Stepwise mutation of a minibinder against a PTS nitrogen regulatory IIA protein

The starting design was a 93-residue helical minibinder that rested mainly its third and fourth helices against the target, a PTS system nitrogen regulatory IIA protein from Planctomycetota. All structures and binding effects described here are computed estimates and have not been confirmed by experiment.

Target sequence: MKLTELVTRESVVEDIQSTDKKGALREVAEALRAARKPTAFKAADVLEALLKREKMGTTGMGGGVALPHAKVEGLSGLYGAFGRSKAGVEYGAVDGERVHVMFMILSPPSEANAHLAALKRLSAGIRLPNMLKFLRAAKGAKEIWDLLREMDETVGA

Starting design: NKRKEEKKKFLRETKRRLKILIKRASGKDRKVLKNLLKEFEKIEEKLLENDEDIKKKAFKAFGKAIAKAYKKADADYMREVAVLQTLAQAFFL

Modelled complex:
């Protein structure tokens, strides 16, 4: 599944305002809900699932990036959102540094294989030379979206 | 059992990728990556357990080793290790 099928233009948070982990996750989850117009889940339920997942081990993987992800009951498929923080989020990442780039993936429990595949694709994309630097420096949501398309084209299917 | 074989295959692949990083690295970076491989090997059997608390504790221990390694090794190598941990957590948890 392409990143631009998981993340929509409407689920791109250009600049996360919160600087703490819970606030940042809430902000991106609310953007995801608003973008998808889902009636099957509440942003609060998503946030609860994400925080429960974080207790099993931080999803802040270092280098300024986090891949928050959770399995959420009632979802009809995989949903993704992107958030960028100019100021940085005190996320508790493994390297102790602030998180500036956040990719959120939510899936129903029945889609475990697709969930893992989406994380593999994101992981390959963030390892592309300069991709994280470009995402952090992006001027706005349009440029962020163009970078996500470039990730899809470069990582392939 | 097929599910157990999938778990063992995943662990073998994770170790294979760590060994590739070790082979490419030199000096201090190689020493740090070798230690991370040893730390991962310590938790392998725990990741095969059905008990979620056992697996969660194993990942916390490995995460601490990664955090220490970030202070010593090149960030590019450590990003690759962090990817491996993220994928393993998604697979086992």
């Amino acid at each position: 599944m392409k990143l631009t099928e998981l993340v929509t233009r409407e689920s791109v948070v250009e600049d996360i305002q919160s600087t703490d982990k819970k606030g940042a996750l809430r902000e991106v989850a609310e953007a995801l809900r608003a973008a998808r117009k889902p009636t099957a889940f509440k942003a609060a339920d998503v946030l609860e699932a994400l925080l429960k997942r974080e207790k099993m081990g931080t999803t802040g993987m270092g280098g300024g990036v986090a891949l928050p992800h959770a399995k959420v009951e009632g979802l009809s498929g995989l949903y993704g959102a992107f958030g960028r923080s100019k100021a940085g989020v005190e996320y508790g990442a493994v390297d102790g540094e602030r998180v500036h780039v956040m990719f959120m993936i939510l899936s129903p429990p029945s889609e475990a294989n697709a969930h893992l595949a989406a994380l593999k694709r994101l992981s390959a994309g963030i390892r592309l030379p300069n991709m994280l630097k470009f995402l952090r420096a992006a001027k706005g949501a349009k440029e962020i979206w163009d970078l996500l398309r470039e990730m899809d084209e470069t990582v392939g299917a | 059992n097929k599910r157990k074989e999938e778990k063992k295959k995943f662990l073998r692949e994770t170790k294979r990728r760590l060994k590739i990083l070790i082979k490419r690295a030199s000096g201090k970076d190689r020493k740090v990556l070798k230690n991370l491989l040893k730390e991962f090997e310590k938790i392998e059997e725990k990741l095969l357990e059905n008990d979620e608390d056992i697996k969660k504790k194993a990942f916390k221990a490995f995460g601490k080793a990664i955090a220490k390694a970030y202070k010593k090794a090149d960030a590019d190598y450590m990003r690759e290790v962090a990817v491996l941990q993220t994928l393993a957590q998604a697979f086992f948890l």

On the binder's fourth helix, Ala82 and Val83 touched target Met61, Thr86 met target Leu67, and Leu87 lay against target Leu116, Leu119 and Lys120. Glu80 formed a salt bridge with target Arg127, and Gln89 a hydrogen bond with target Arg53. From the third helix, Tyr70 hydrogen-bonded to the backbone of target Met61 and rested on target Val94 and Asp95. Each step mutated the binder and was compared with the baseline, the best design up to that point.

Step 1 changed arginine 17 to tyrosine and valine 83 to aspartate, and the predicted effect was negative. Tyr17 removed a positive charge near target Arg127 but made no lasting contact. Asp83 kept target Met61, lost target Ser123 and formed a salt bridge with Arg127, while the bridge from binder Glu80 disappeared. Exchanging one bridge for another probably did not repay the cost of putting a charge beside methionine. The baseline was unchanged.

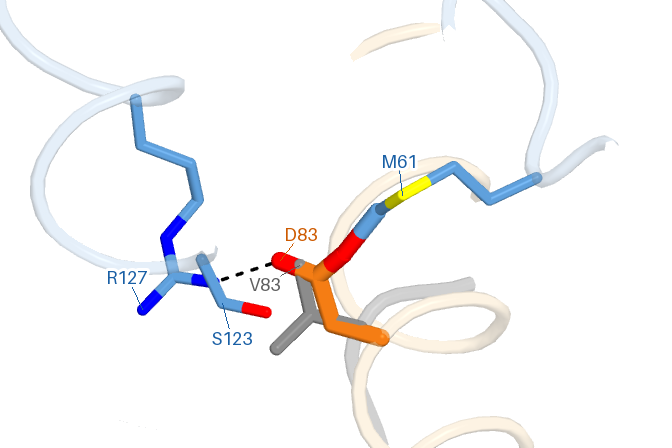
Valine 83 to aspartate near target Met61, Ser123 and Arg127, with the old side chain gray, the new one orange and target residues blue. Each close-up shows one of several predicted models, with close polar atoms joined by dashes; some don't hold up in repeat predictions, and the text doesn't count them.

In step 2, arginine 17 to asparagine with alanine 67 to methionine was predicted to be harmless, though no improvement. Asn17, on the first helix, stayed clear of the target, and Met67 leaned on target Val94, which the alanine had only grazed. Removing a like charge and adding a nonpolar contact brought no net gain, and neither was kept.

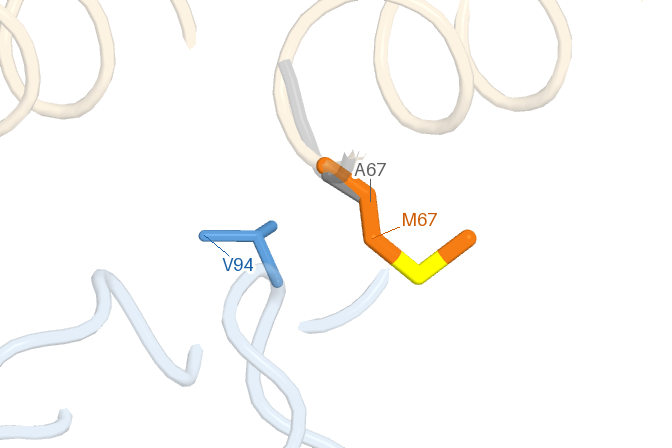
Alanine 67 to methionine beside target Val94.

Step 3 changed arginine 79 to leucine and valine 83 to leucine, and predicted affinity was much higher. Arg79 had only brushed target Met61, Ile126 and Leu132, whereas Leu79 settled against Met61. Leu83 kept the valine's partners, target Met61, Ser123 and Arg127, and binder Thr86 now reached Met61 too. The pair plausibly enclosed this methionine in a better-fitting hydrophobic surface. Both leucines entered the baseline.

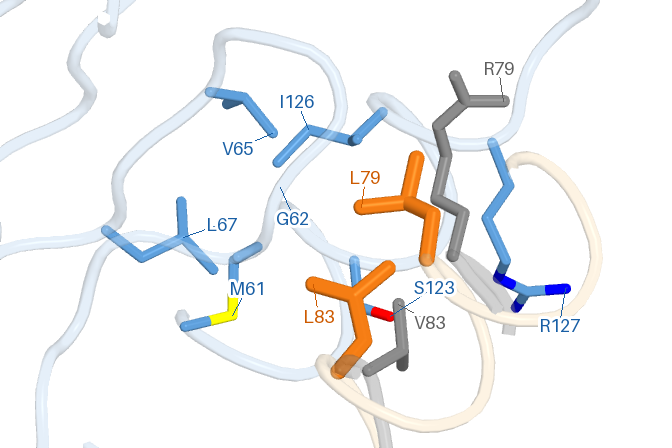
Valine 83 to leucine and arginine 79 to leucine around target Met61, Ser123, Ile126 and Arg127.

Step 4, threonine 86 to asparagine with leucine 93 to isoleucine, was predicted to strengthen binding. Asn86 retained the contact with target Met61 and added hydrogen bonds to target Arg53 and His69, partners suited to an amide that can both donate and accept. The terminal Ile93 touched target Met56 as the leucine had, while binder Leu87 lost target Leu116. The new bonds were the likelier source of the gain, although the mutations were not separated. Both were carried forward.

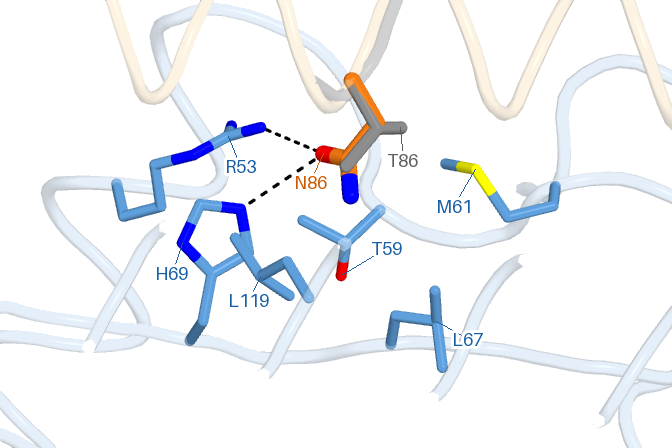
Threonine 86 to asparagine among target Arg53, Met61 and His69.

For step 5, glutamate 80 to aspartate and alanine 90 to glycine, the predicted effect was strongly negative. Asp80 still bridged to target Arg127, as did binder Asp76. Ala90 had made only glancing contacts, and Gly90 gained a backbone hydrogen bond to target Lys71, but binder Asn86 lost its bond to target Arg53. These contacts hardly explained so large a drop; glycine may have destabilized the fourth helix. The pair was discarded.

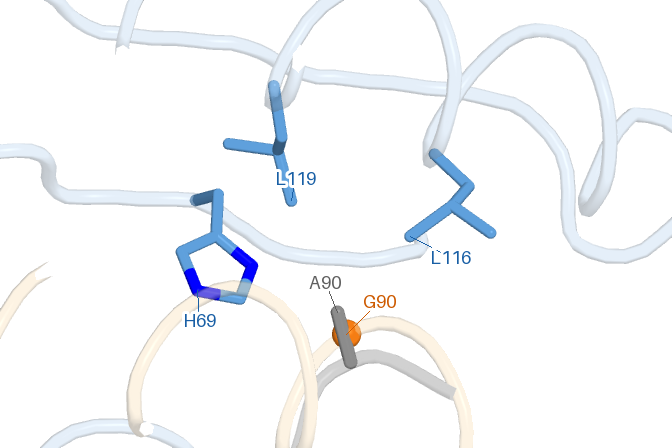
Alanine 90 to glycine near target His69, Leu116 and Leu119.

Step 6 changed asparagine 86 to leucine and leucine 87 to aspartate, which was predicted to weaken binding greatly. No reliable arrangement of the complex emerged, so new contacts could not be read. Leucine cannot supply the side-chain hydrogen bonds to target Arg53 and His69, and aspartate put a charge where Leu87 had lain against target Leu119 and Lys120. Either could have been responsible, and the baseline stood.

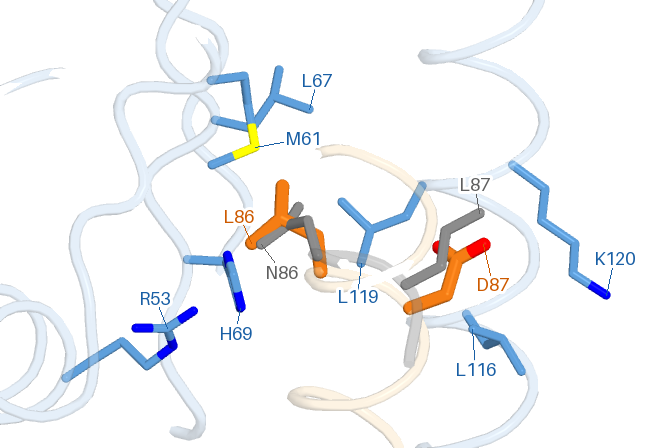
Asparagine 86 to leucine and leucine 87 to aspartate, with target Arg53, His69, Leu119 and Lys120.

Leucine 79 to isoleucine and glutamine 89 to glutamate, in step 7, gave much lower predicted affinity. Ile79 touched target Gly62 instead of Met61. Glu89 gained a salt bridge with target Arg53 and a hydrogen bond to target His69, but lost the glutamine's bond to the backbone of target Met56. Binder Asn86 stopped hydrogen-bonding to His69, Tyr70 lost side-chain contact with Met61, and Ile66 left target Val94. The new bridge apparently could not offset this disruption, and neither mutation was kept.

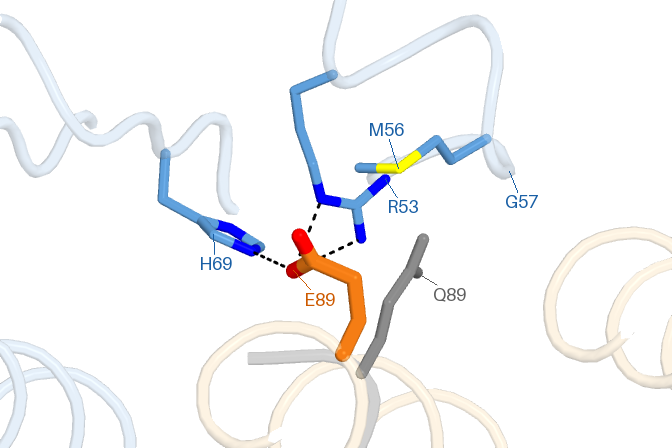
Glutamine 89 to glutamate beside target Arg53, Met56 and His69.

Step 8 combined leucine 83 to methionine with glutamine 89 to glutamate and was predicted to be very harmful. Met83 kept the leucine's partners and also reached target Ile126. Glu89 again bridged to target Arg53, and again the hydrogen bonds from position 89 to the target Met56 backbone and from binder Asn86 to target His69 vanished. The repetition cast suspicion on glutamate, which cannot donate a hydrogen bond as glutamine does, without clearing the methionine. Both were rejected.

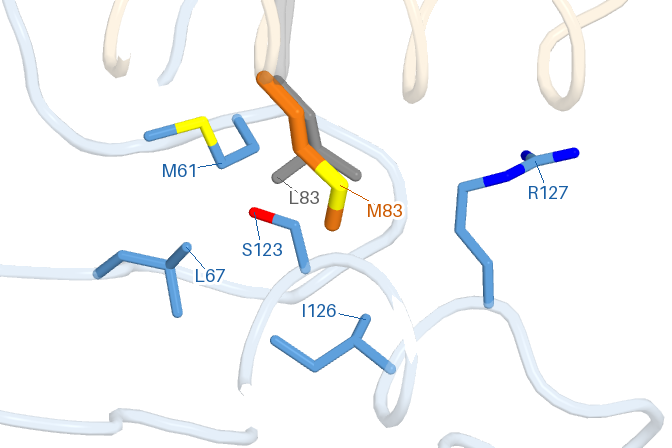
Leucine 83 to methionine among target Met61, Ser123, Ile126 and Arg127.

In step 9, glutamate 80 to lysine and alanine 82 to valine were predicted to weaken binding sharply. Lys80 replaced the salt bridge to target Arg127 with a like charge. Val82 touched target Val94 as well as Met61, but binder Tyr70 lost its hydrogen bond to the Met61 backbone and Ile66 lost Val94. Repulsion, crowding by the branched valine, or both may have contributed. The baseline was retained.

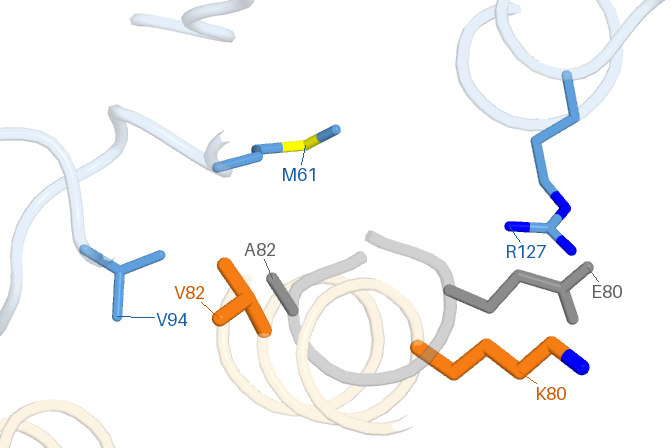
Alanine 82 to valine and glutamate 80 to lysine, with target Met61, Val94 and Arg127.

Step 10 changed leucine 79 back to arginine and leucine 83 to isoleucine, with a large negative predicted effect. Arg79 still touched target Met61, but Ile83 kept only target Ser123, losing Met61 and Arg127. Binder Tyr70 also ceased to rest on target Met61 and Gly62. Since isoleucine is an isomer of leucine, the lost contacts suggested that shape mattered at 83 as well as hydrophobicity. The leucines stayed.

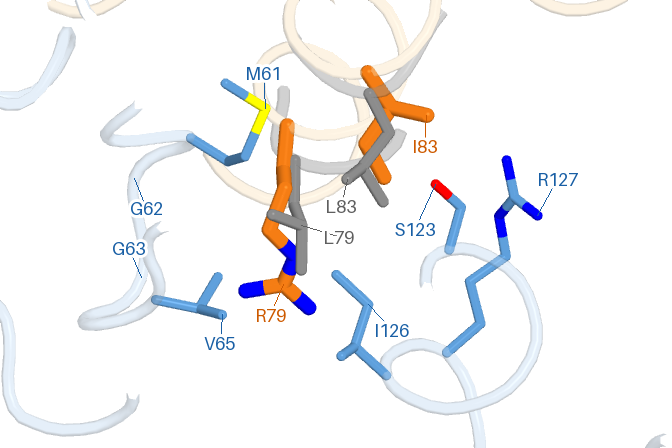
Leucine 83 to isoleucine and leucine 79 to arginine near target Met61, Gly62, Ser123 and Arg127.

Predicted affinity was far lower in step 11, which changed arginine 17 to phenylalanine and glutamine 89 to leucine. The complex could not be modelled with any certainty. Arg17 had been replaced without evident cost in step 2, so the likelier cause was the loss of the Gln89 hydrogen bonds to target Arg53 and the Met56 backbone. Neither mutation was adopted.

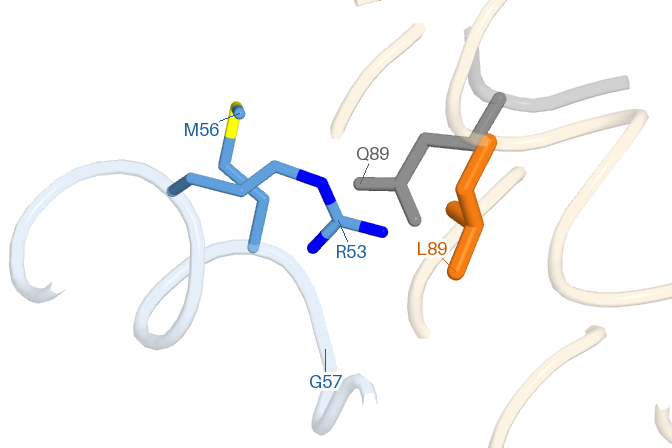
Glutamine 89 to leucine, laid onto the earlier design's pose, near target Arg53, Met56 and Gly57.

Step 12, glutamate 80 to lysine with asparagine 86 to arginine, was predicted to be highly harmful. Lys80 gave up the salt bridge and scarcely reached target Arg127. Arg86 hydrogen-bonded to target His69 and His115 and touched target Met61 and Leu119, but no longer bonded to target Arg53. Binder Tyr70 lost side-chain contact with Met61, and Leu83 lost target Ser123. Added positive charge probably suited neither target arginine, and the baseline held.

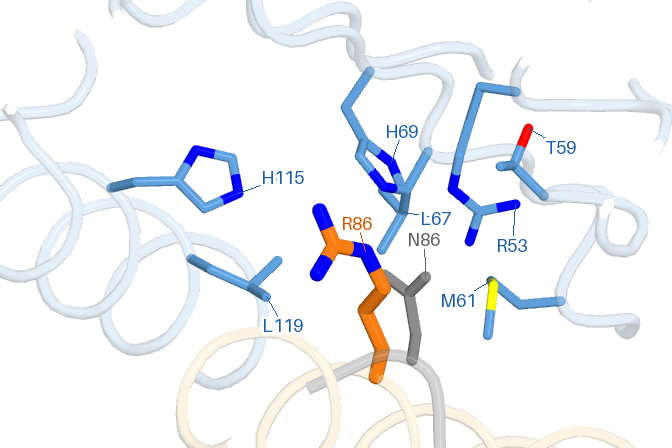
Asparagine 86 to arginine among target Arg53, Met61, His69, His115 and Leu119.

Step 13 changed isoleucine 66 to asparagine and tyrosine 70 to asparagine, and the predicted effect was strongly negative. The variant had no dependable placement on the target. Ile66 had covered target Val94, while Tyr70 had spanned target Met61, Gly62, Val94 and Asp95. Short polar side chains presumably replaced neither the nonpolar surface nor the reach to the Met61 backbone. Both were dropped.

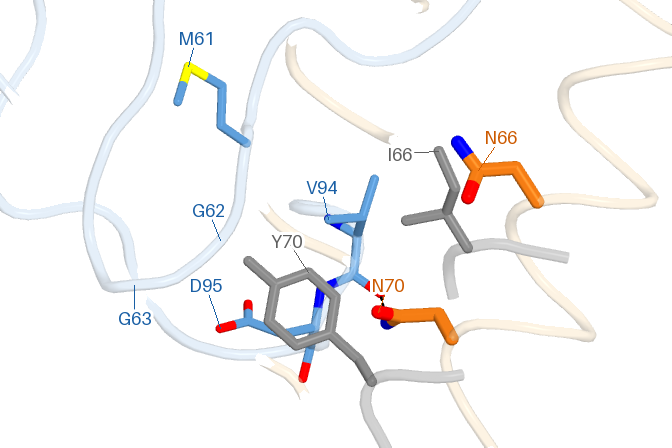
Tyrosine 70 to asparagine and isoleucine 66 to asparagine, with target Met61, Gly62, Val94 and Asp95.

In step 14, glycine 63 to leucine with isoleucine 93 to serine was predicted to be helpful. Gly63 had made no persistent contact, whereas Leu63 reached target Gly57. Ser93 gave up target Met56 and merely skimmed target Lys71, and binder Tyr70 lost side-chain contact with target Met61. Leucine may have filled a gap and steadied the third helix, though its share was not isolated. Both joined the baseline.

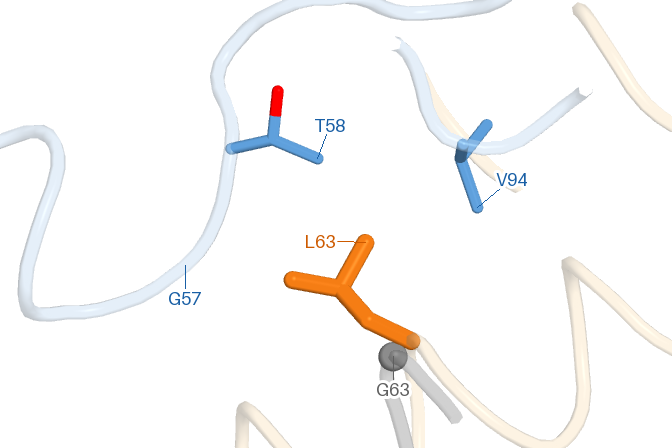
Glycine 63 to leucine near target Gly57, Thr58 and Val94.

Step 15 changed alanine 67 to glycine and phenylalanine 91 to glutamine, which was predicted to weaken binding substantially. No trustworthy complex was obtained. In the baseline, Ala67 touched target Val94 and Phe91 touched target Leu116. Both mutations removed nonpolar surface, and glycine may also have loosened the third helix. Neither was kept.

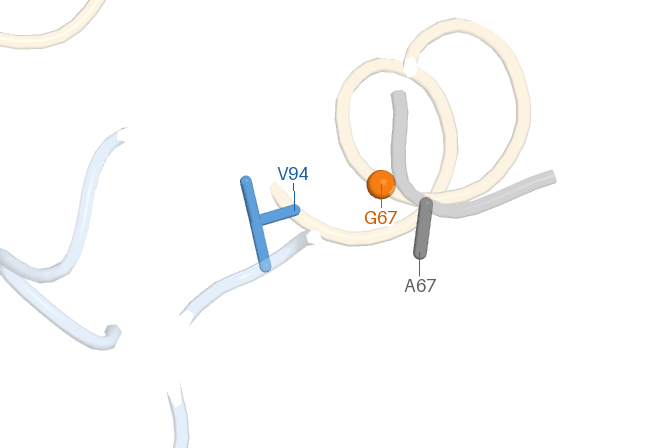
Alanine 67 to glycine, laid onto the earlier design's pose, beside target Val94.

The best design was that of step 14, which differed from the start by Leu63, Leu79, Leu83, Asn86 and Ser93. Its interface was modelled with confidence, and its predicted affinity was much higher than the starting design's.

Final design: NKRKEEKKKFLRETKRRLKILIKRASGKDRKVLKNLLKEFEKIEEKLLENDEDIKKKAFKAFLKAIAKAYKKADADYMLEVALLQNLAQAFFS

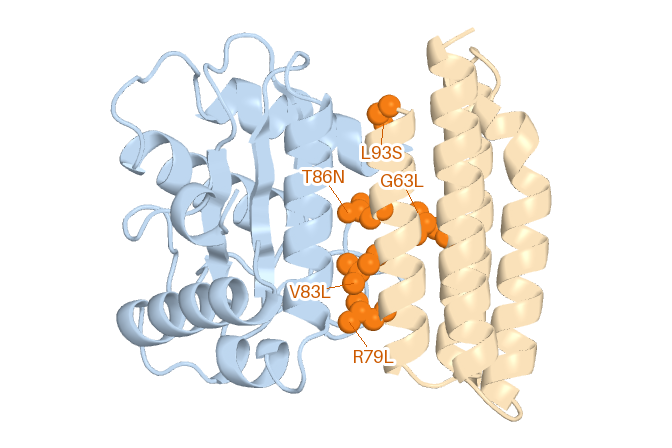
The whole final complex, with the target pale blue, the binder pale orange and side chains that differ from the start as orange spheres.

Although the mutations came in pairs, which limited conclusions about single positions, the predictions favored a nonpolar surround for target Met61, formed by binder Leu79, a small Ala82 and Leu83, with Tyr70 bonding to its backbone. They favored neutral amides at binder positions 86 and 89 facing target Arg53 and His69, and glutamate at 80 opposite target Arg127. Around this core, the preferred designs had Leu63 against target Gly57, Ile66 and Ala67 against target Val94, and Leu87 and Phe91 against the target helix bearing Leu116. Positions 17 and 93 appeared more tolerant. The predictions argued against positive charge at 80 or 86, acids at 83, 87 or 89, leucine in place of either amide, isoleucine at 79 or 83, new glycines in the binding helices, and small polar replacements for the large hydrophobic side chains.